# Designing a minibinder for a DUF1840 protein

The target is a DUF1840 domain-containing protein from Burkholderiales.

Target sequence: MLYRFKSKACGDVVMLEPTGRRVLEILGKDPDGPGIILPEQMPTAIEALQAAVAAEEAEAERQRQEAQARGEAPPVPCEERVPLRTRVAPFIDMLRHSLREQTEVVWGV

Starting binder: SKERRKRLKKRLKELAKIIIKLYNSFKMRGIISEEEAEEIANAMKNFIENGASLMKSLMKIEEKYGNSALGQLILIGEEIDAVRKELKELDQ

The two are predicted to dock like this:
């Protein structure tokens, strides 16, 4: 299933269900229905996405340091999965454009 | 199983349609440059012909050009890679 986010400020952003669901959950939005992000909500939405990215990167660093302390080989995360930073970047850019143009982002409509 | 293999093949075709449609939209709307479009097309060709990872190839292109819109293609490429891997495991 496909999430399609729309804004008058830029082209659509398309996400497959796992990523779209995760993004909406980070933002506290209902992943199973239509929704909207108003311009006044966009700074907080961007901060929430950036905080989720920072948390993932911090946890990956902690796990690497713990594996090293145990004498184990560190995990190789970049080669196995697309990092959250990459997953959310097009949507953060959509939010930035939409905030600049003072127009909403909508989905499920 | 034969039913699982059939579902995976159908999903692969569906994902291929999605990524091609998005790629053509990016070209038509000028979201990617001619240089980016050529490299992305080569990545898709290498995936088909040489078994290269579509996700990893697209990530390198995104890194090279700094174009965050390519994240949309990368995520579809990730799923395409995963489905092809599952199909290969069923054929063993």
């Amino acid at each position: 299933m496909l999430y399609r986010f729309k804004s008058k400020a830029c082209g659509d952003v398309v996400m497959l269900e796992p990523t779209g669901r995760r993004v909406l959950e980070i933002l506290g939005k209902d992943p199973d229905g239509p929704g909207i992000i108003l311009p006044e909500q966009m700074p907080t939405a961007i901060e929430a996405l950036q905080a989720a990215v920072a948390a993932e990167e911090a946890e990956a660093e902690r796990q690497r340091q713990e594996a090293q302390a145990r004498g184990e080989a560190p995990p190789v995360p970049c080669e196995e999965r697309v990092p959250l930073r990459t997953r959310v970047a097009p949507f953060i850019d959509m939010l930035r454009h939409s905030l600049r143009e003072q127009t909403e982002v909508v989905w499920g409509v | 199983s034969k039913e699982r293999r059939k579902r995976l093949k159908k999903r692969l075709k569906e994902l291929a349609k999605i990524i091609i449609k998005l790629y053509n939209s990016f070209k038509m709307r000028g979201i990617i440059s001619e240089e980016e479009a050529e490299e992305i097309a080569n990545a898709m060709k290498n995936f088909i012909e040489n078994g290269a990872s579509l996700m990893k190839s697209l990530m390198k292109i995104e890194e090279k050009y700094g174009n965050s819109a390519l994240g949309q293609l990368i995520l579809i490429g990730e799923e395409i890679d995963a489905v092809r891997k599952e199909l290969k495991e069923l054929d063993q």

All structures and binding effects here are computed estimates that experiments would need to confirm.

## The target's loops and Leu16

Binding after p.Lys56Asn/p.Ile76Ser is predicted to be much weaker, so the starting design remains the current lead. In that design, binder Lys56 rests against target Glu79, and binder Ile76 against target Leu16. Serine may be too small and polar for that leucine, but the variant has no reliable pose and the two effects cannot be separated.

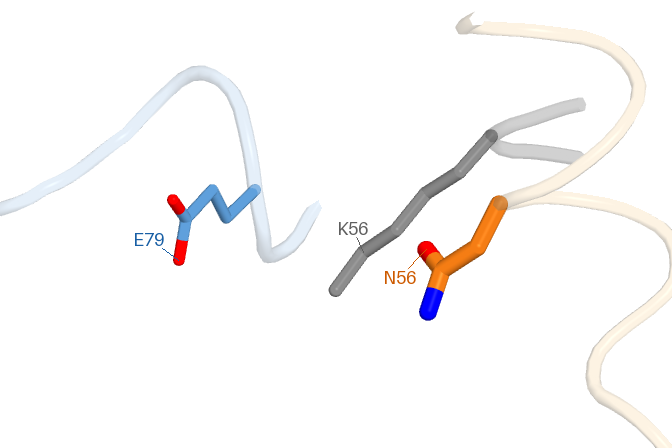
The p.Lys56Asn substitution, laid onto the earlier pose, with the old side chain gray, the new one orange and target Glu79 blue. Dashes in these pictures mark polar contacts in a single prediction; the text counts only contacts that most of the models share.

The complex with p.Arg29Leu/p.Met59Val is likely far looser than with the current lead. Binder Arg29 only grazes target Gly11 and Asp12, as binder Met59 does target Val82 and Pro83. Such light contacts do not explain the loss, and the new ones are uncertain.

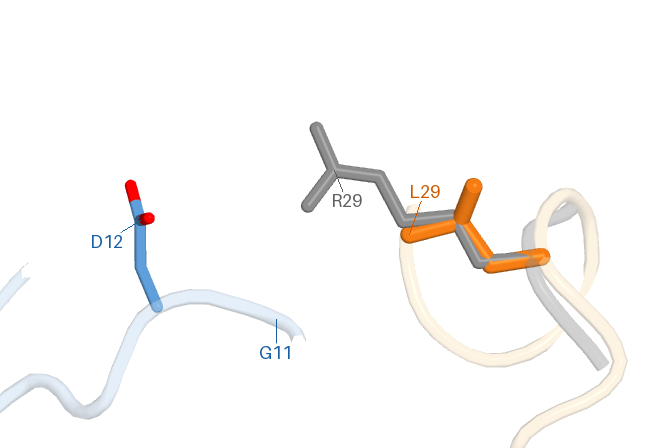
The p.Arg29Leu substitution with target Gly11 and Asp12.

Modelled binding under p.Glu78Tyr is impaired. Glu78, on binder helix 4, packs against target Val82, hydrogen bonds to its backbone and forms a salt bridge with target Arg87. The variant cannot be placed with confidence, but neutral tyrosine would forfeit that charge pairing.

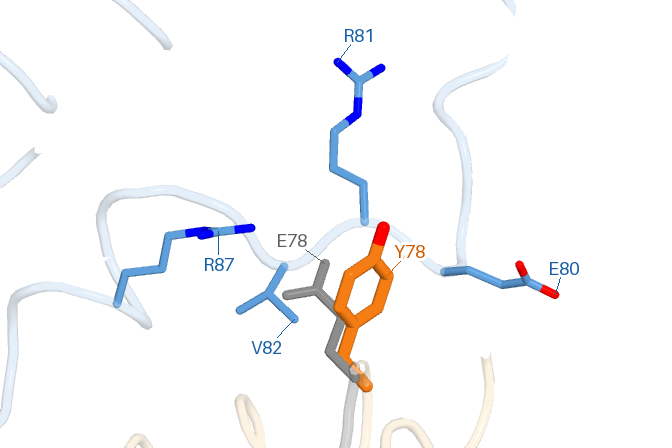
The p.Glu78Tyr substitution with target Glu80, Arg81, Val82 and Arg87.

After p.Leu22Phe/p.Ile76Val, binding is expected to be much weaker. Leu22, on binder helix 1, has no consistent target contact, while Ile76 meets target Leu16. Phenylalanine might crowd the binder's fold, or valine might cover less of Leu16; no trustworthy pose emerges to tell us.

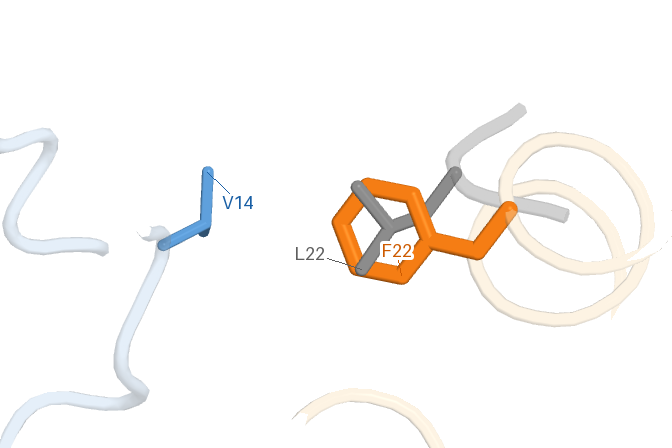
The p.Leu22Phe substitution with target Val14.

## The face of binder helix 4

The binder bearing p.Arg29Ser/p.Gln72Tyr likely forms a far looser complex. Binder Arg29 is peripheral, but Gln72 lies against target Val13 and Pro90 and hydrogen bonds to the backbone of target Val14. Losing this amide is a plausible cause, though neither substitution is isolated and the new pose is unresolved.

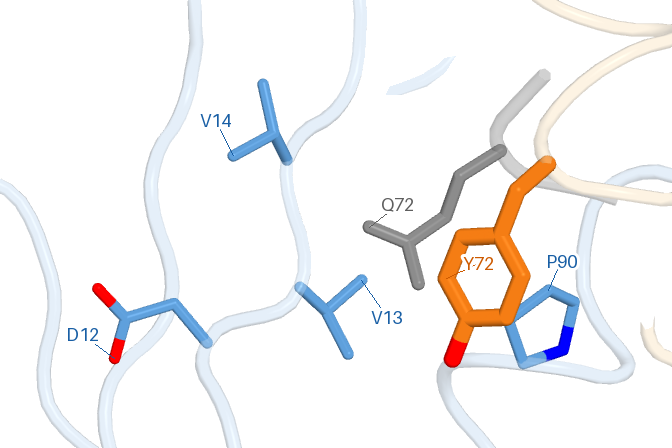
The p.Gln72Tyr substitution with target Asp12, Val13, Val14 and Pro90.

Under p.Ile74Asn, predicted binding is severely impaired. Binder Ile74 nestles against target Val82 and Thr86, whereas the variant finds no convincing pose. A polar amide is probably a poor replacement for branched hydrocarbon on this patch.

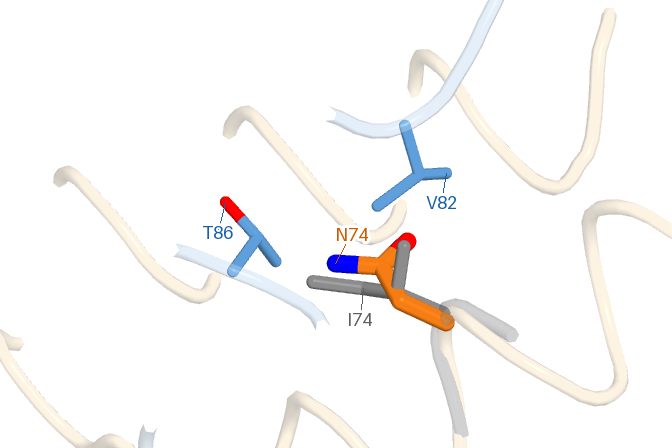
The p.Ile74Asn substitution, laid onto the earlier pose, with target Val82 and Thr86.

Binding after p.Ala69Gln is computed to be much stronger, and this variant becomes the current lead. Binder Ala69 only brushes Pro90 on the target's helix, while glutamine settles against it. The longer side chain seems to close a gap beside the proline ring.

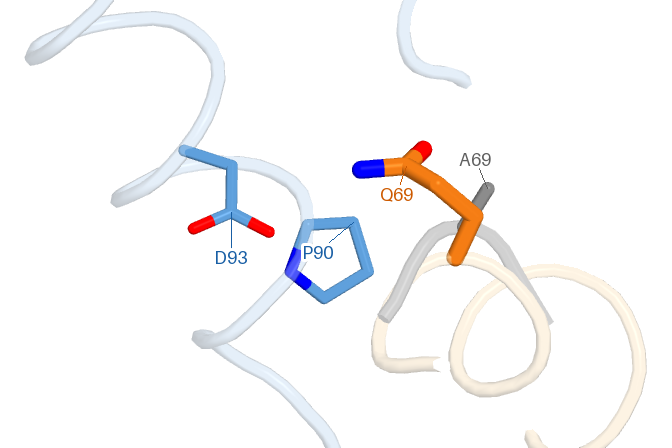
The p.Ala69Gln substitution with target Pro90 and Asp93.

With p.Ser68His, the complex is likely looser than with the current lead. Binder Ser68 touches target Ala89 and hydrogen bonds to target Asp93. Histidine keeps the first contact but loses the bond, suggesting that a small hydroxyl suits the spacing better.

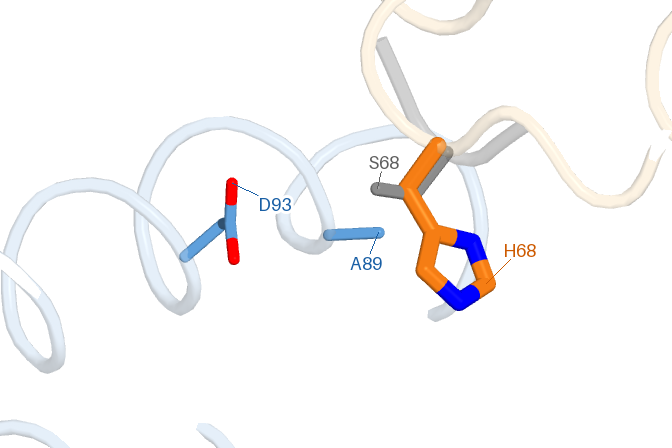
The p.Ser68His substitution with target Ala89 and Asp93.

Modelled binding under p.Gln69Phe/p.Glu78Ala is greatly impaired. Binder Phe69 merely skims target Val13 and Pro90, and binder Ala78 loses both the salt bridge to target Arg87 and the backbone bond to target Val82. Binder Leu75 also trades target Val82 for Leu16. Both substituted sites lose contacts, so either could be responsible.

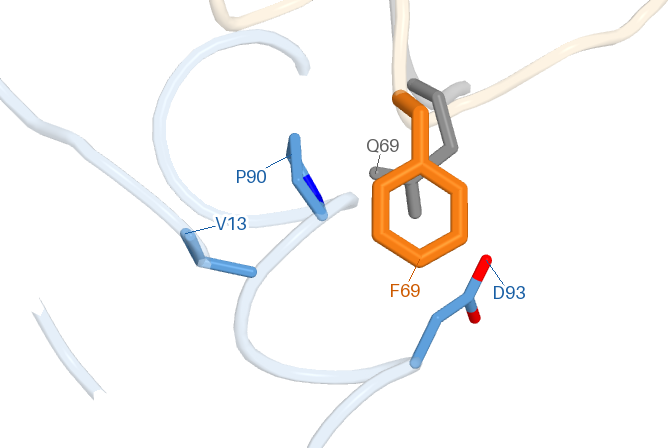
The p.Gln69Phe substitution with target Val13, Pro90 and Asp93.

After p.Met59Tyr/p.Gln72Met, predicted binding is much weaker. In the current lead, binder Met59 sits against target Pro83, where tyrosine may be too bulky. Methionine at binder position 72 cannot reproduce glutamine's hydrogen bond to target Val14. Without a dependable pose, both explanations are tentative.

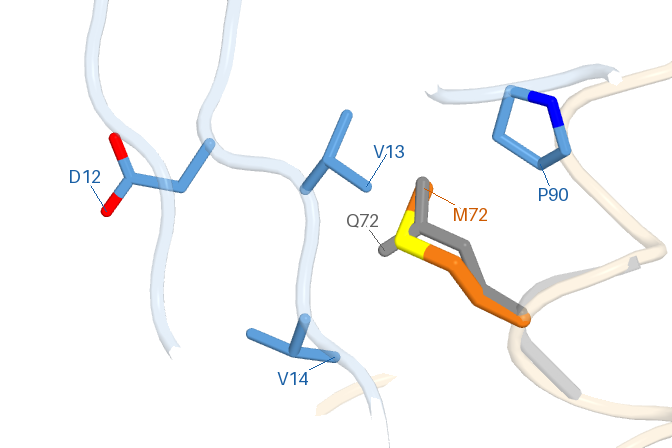
The p.Gln72Met substitution with target Asp12, Val13, Val14 and Pro90.

## Around target Arg81 and Thr86

The complex with p.Ala82Asp is likely about as tight as before, and the substitution is not kept. Binder Ala82 has no regular partner, whereas aspartate forms a salt bridge with target Arg81. Meanwhile, binder Leu75 loses contact with target Val82, perhaps offsetting the gain.

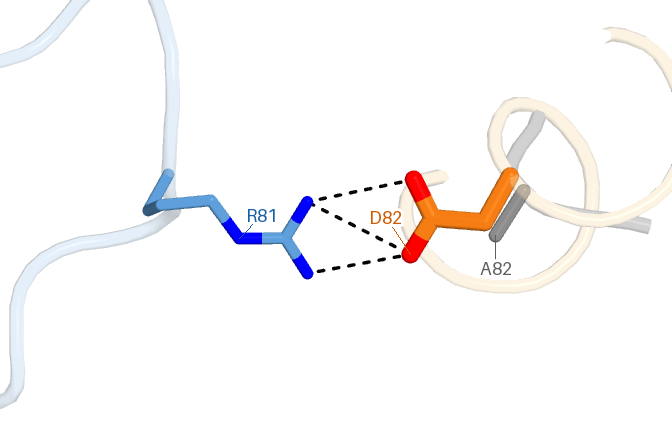
The p.Ala82Asp substitution with target Arg81.

Under p.Asn42Gln/p.Glu62Tyr, computed binding is improved, and both substitutions join the current lead. Binder position 42 has no lasting target contact before or after. On helix 3, Tyr62 packs against target Thr86, which Glu62 does not, although binder Ile76 loses target Leu16. The ring's added surface may explain the gain, but it is not tested alone.

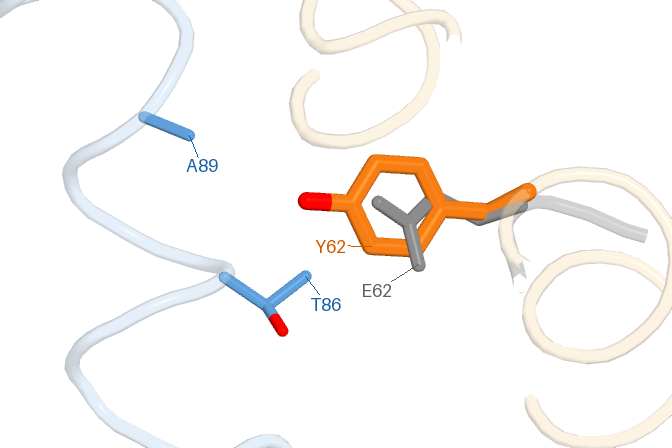
The p.Glu62Tyr substitution with target Thr86 and Ala89.

## The target's strand and Pro90

Binding after p.Gln72His/p.Leu75Gln is expected to be much weaker. Binder His72 touches target Val13, Val14 and Pro90 but lacks glutamine's backbone bond. Binder Gln75 exchanges leucine's packing against target Thr19, Val82 and Arg87 for contact with Met15 and bonds to the backbone of Val14 and Leu16.

Nearby, binder Ile74 and Ile76 gain target Thr86 and Leu16, respectively, while binder Gln69 loses target Pro90. New hydrogen bonds apparently do not repay the losses, perhaps because polar groups must shed water to form them.

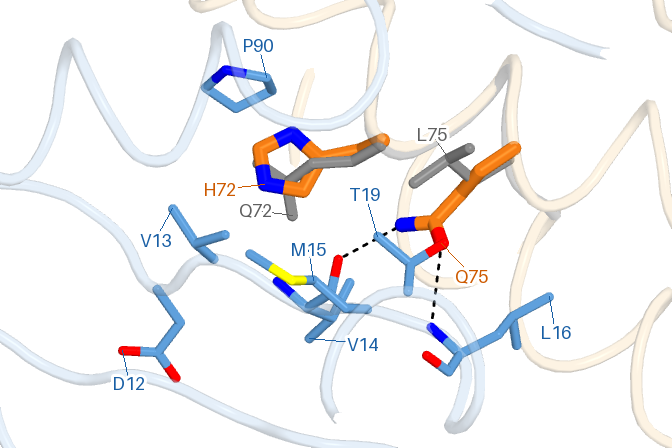
The p.Gln72His/p.Leu75Gln substitutions with target Asp12 through Leu16, Thr19 and Pro90.

The binder bearing p.Gln69Ala likely forms a far looser complex than the current lead. Returning to alanine removes the packing against target Pro90, which supports the idea that this position needs reach.

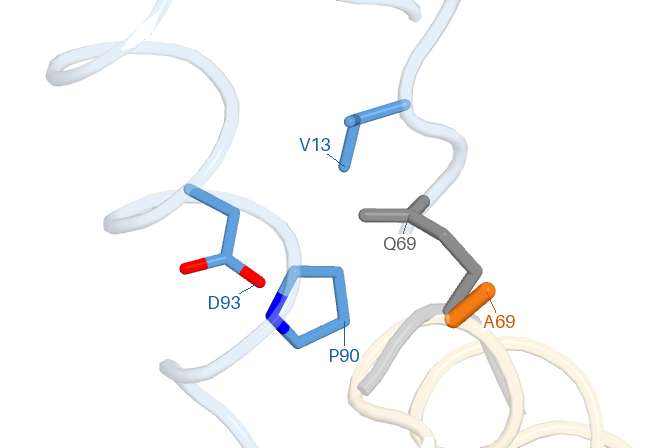
The p.Gln69Ala substitution with target Val13, Pro90 and Asp93.

## From target Glu79 to Arg87

Predicted binding under p.Lys56Ser is roughly preserved, and the current lead stands. Binder Lys56 packs and forms a salt bridge with target Glu79, and serine does neither. That pairing seems dispensable, which points toward p.Ile76Ser as the problem in the first variant, albeit in a different background.

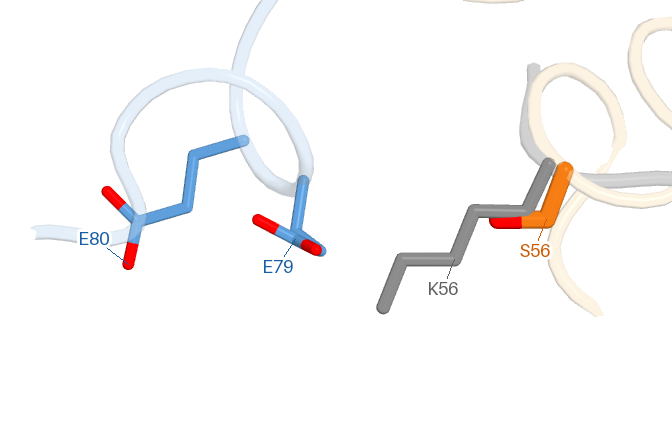
The p.Lys56Ser substitution with target Glu79 and Glu80.

After p.Leu75Val/p.Ala82Asp, modelled binding is stronger, making this the current lead. Binder Val75 keeps target Arg87 but gives up Thr19 and Val82, while binder Asp82 forms a salt bridge with target Arg81. Binder Ile18, Ile74 and Ile76 gain packing against target Leu2, Thr86 and Leu16, respectively, and binder Leu22 loses target Val14.

The smaller valine may let neighbouring side chains settle closer. Aspartate alone made little difference earlier, but valine is never tested alone, so the gain may need both.

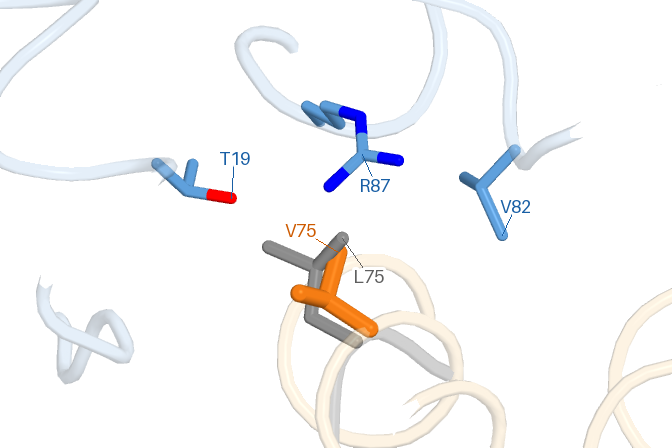
The p.Leu75Val substitution with target Thr19, Val82 and Arg87.

The complex with p.Met55Glu/p.Lys56Ala is likely little different, and neither substitution is kept. Binder Glu55 leans on target Val82 as methionine does, presumably through its hydrocarbon stem. Binder position 56 makes no steady contact in either design.

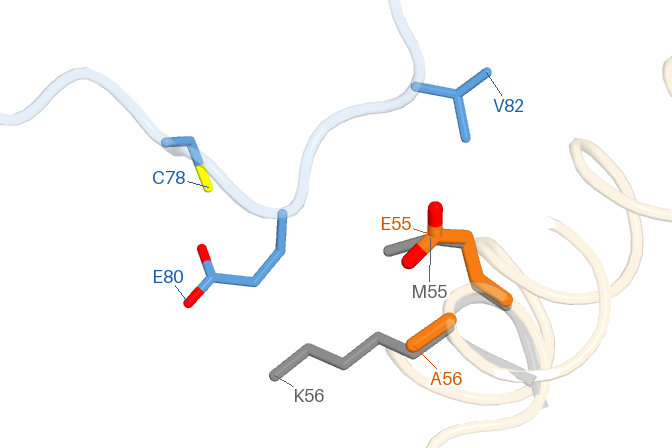
The p.Met55Glu/p.Lys56Ala substitutions with target Cys78, Glu80 and Val82.

## What this target wants from a binder

The best design carries p.Asn42Gln/p.Glu62Tyr/p.Ala69Gln/p.Leu75Val/p.Ala82Asp. It has a confidently modelled interface and is predicted to bind far better than the starting design.

Final sequence: SKERRKRLKKRLKELAKIIIKLYNSFKMRGIISEEEAEEIAQAMKNFIENGASLMKSLMKIYEKYGNSQLGQLIVIGEEIDDVRKELKELDQ

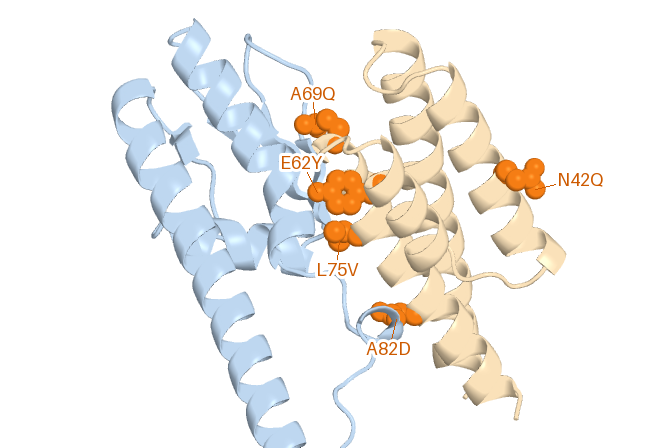
The final complex, with the target pale blue, the binder pale orange and side chains that differ from the start as orange spheres.

The predictions favor an interface carried by binder helix 4, with well-placed polar side chains: Ser68 for target Asp93, Gln72 for the backbone of target Val14, and Glu78 for target Arg81, Arg87 and the Val82 backbone. Binder Gln69, long enough to reach target Pro90, has the clearest support of any substitution.

Between these, they favor branched hydrophobic residues: Ile74 against target Val82 and Thr86, Val75 against target Arg87, and Ile76 against target Leu16. Binder Val75 is supported only together with acidic Asp82, and aromatic Tyr62 only together with Gln42. Binder positions 55 and 56 appear tolerant.

The predictions argue against histidine at binder position 68, alanine at 69, asparagine at 74 and tyrosine at 78. Replacing Gln72 or Ile76 also looks risky, although that evidence comes entirely from paired substitutions.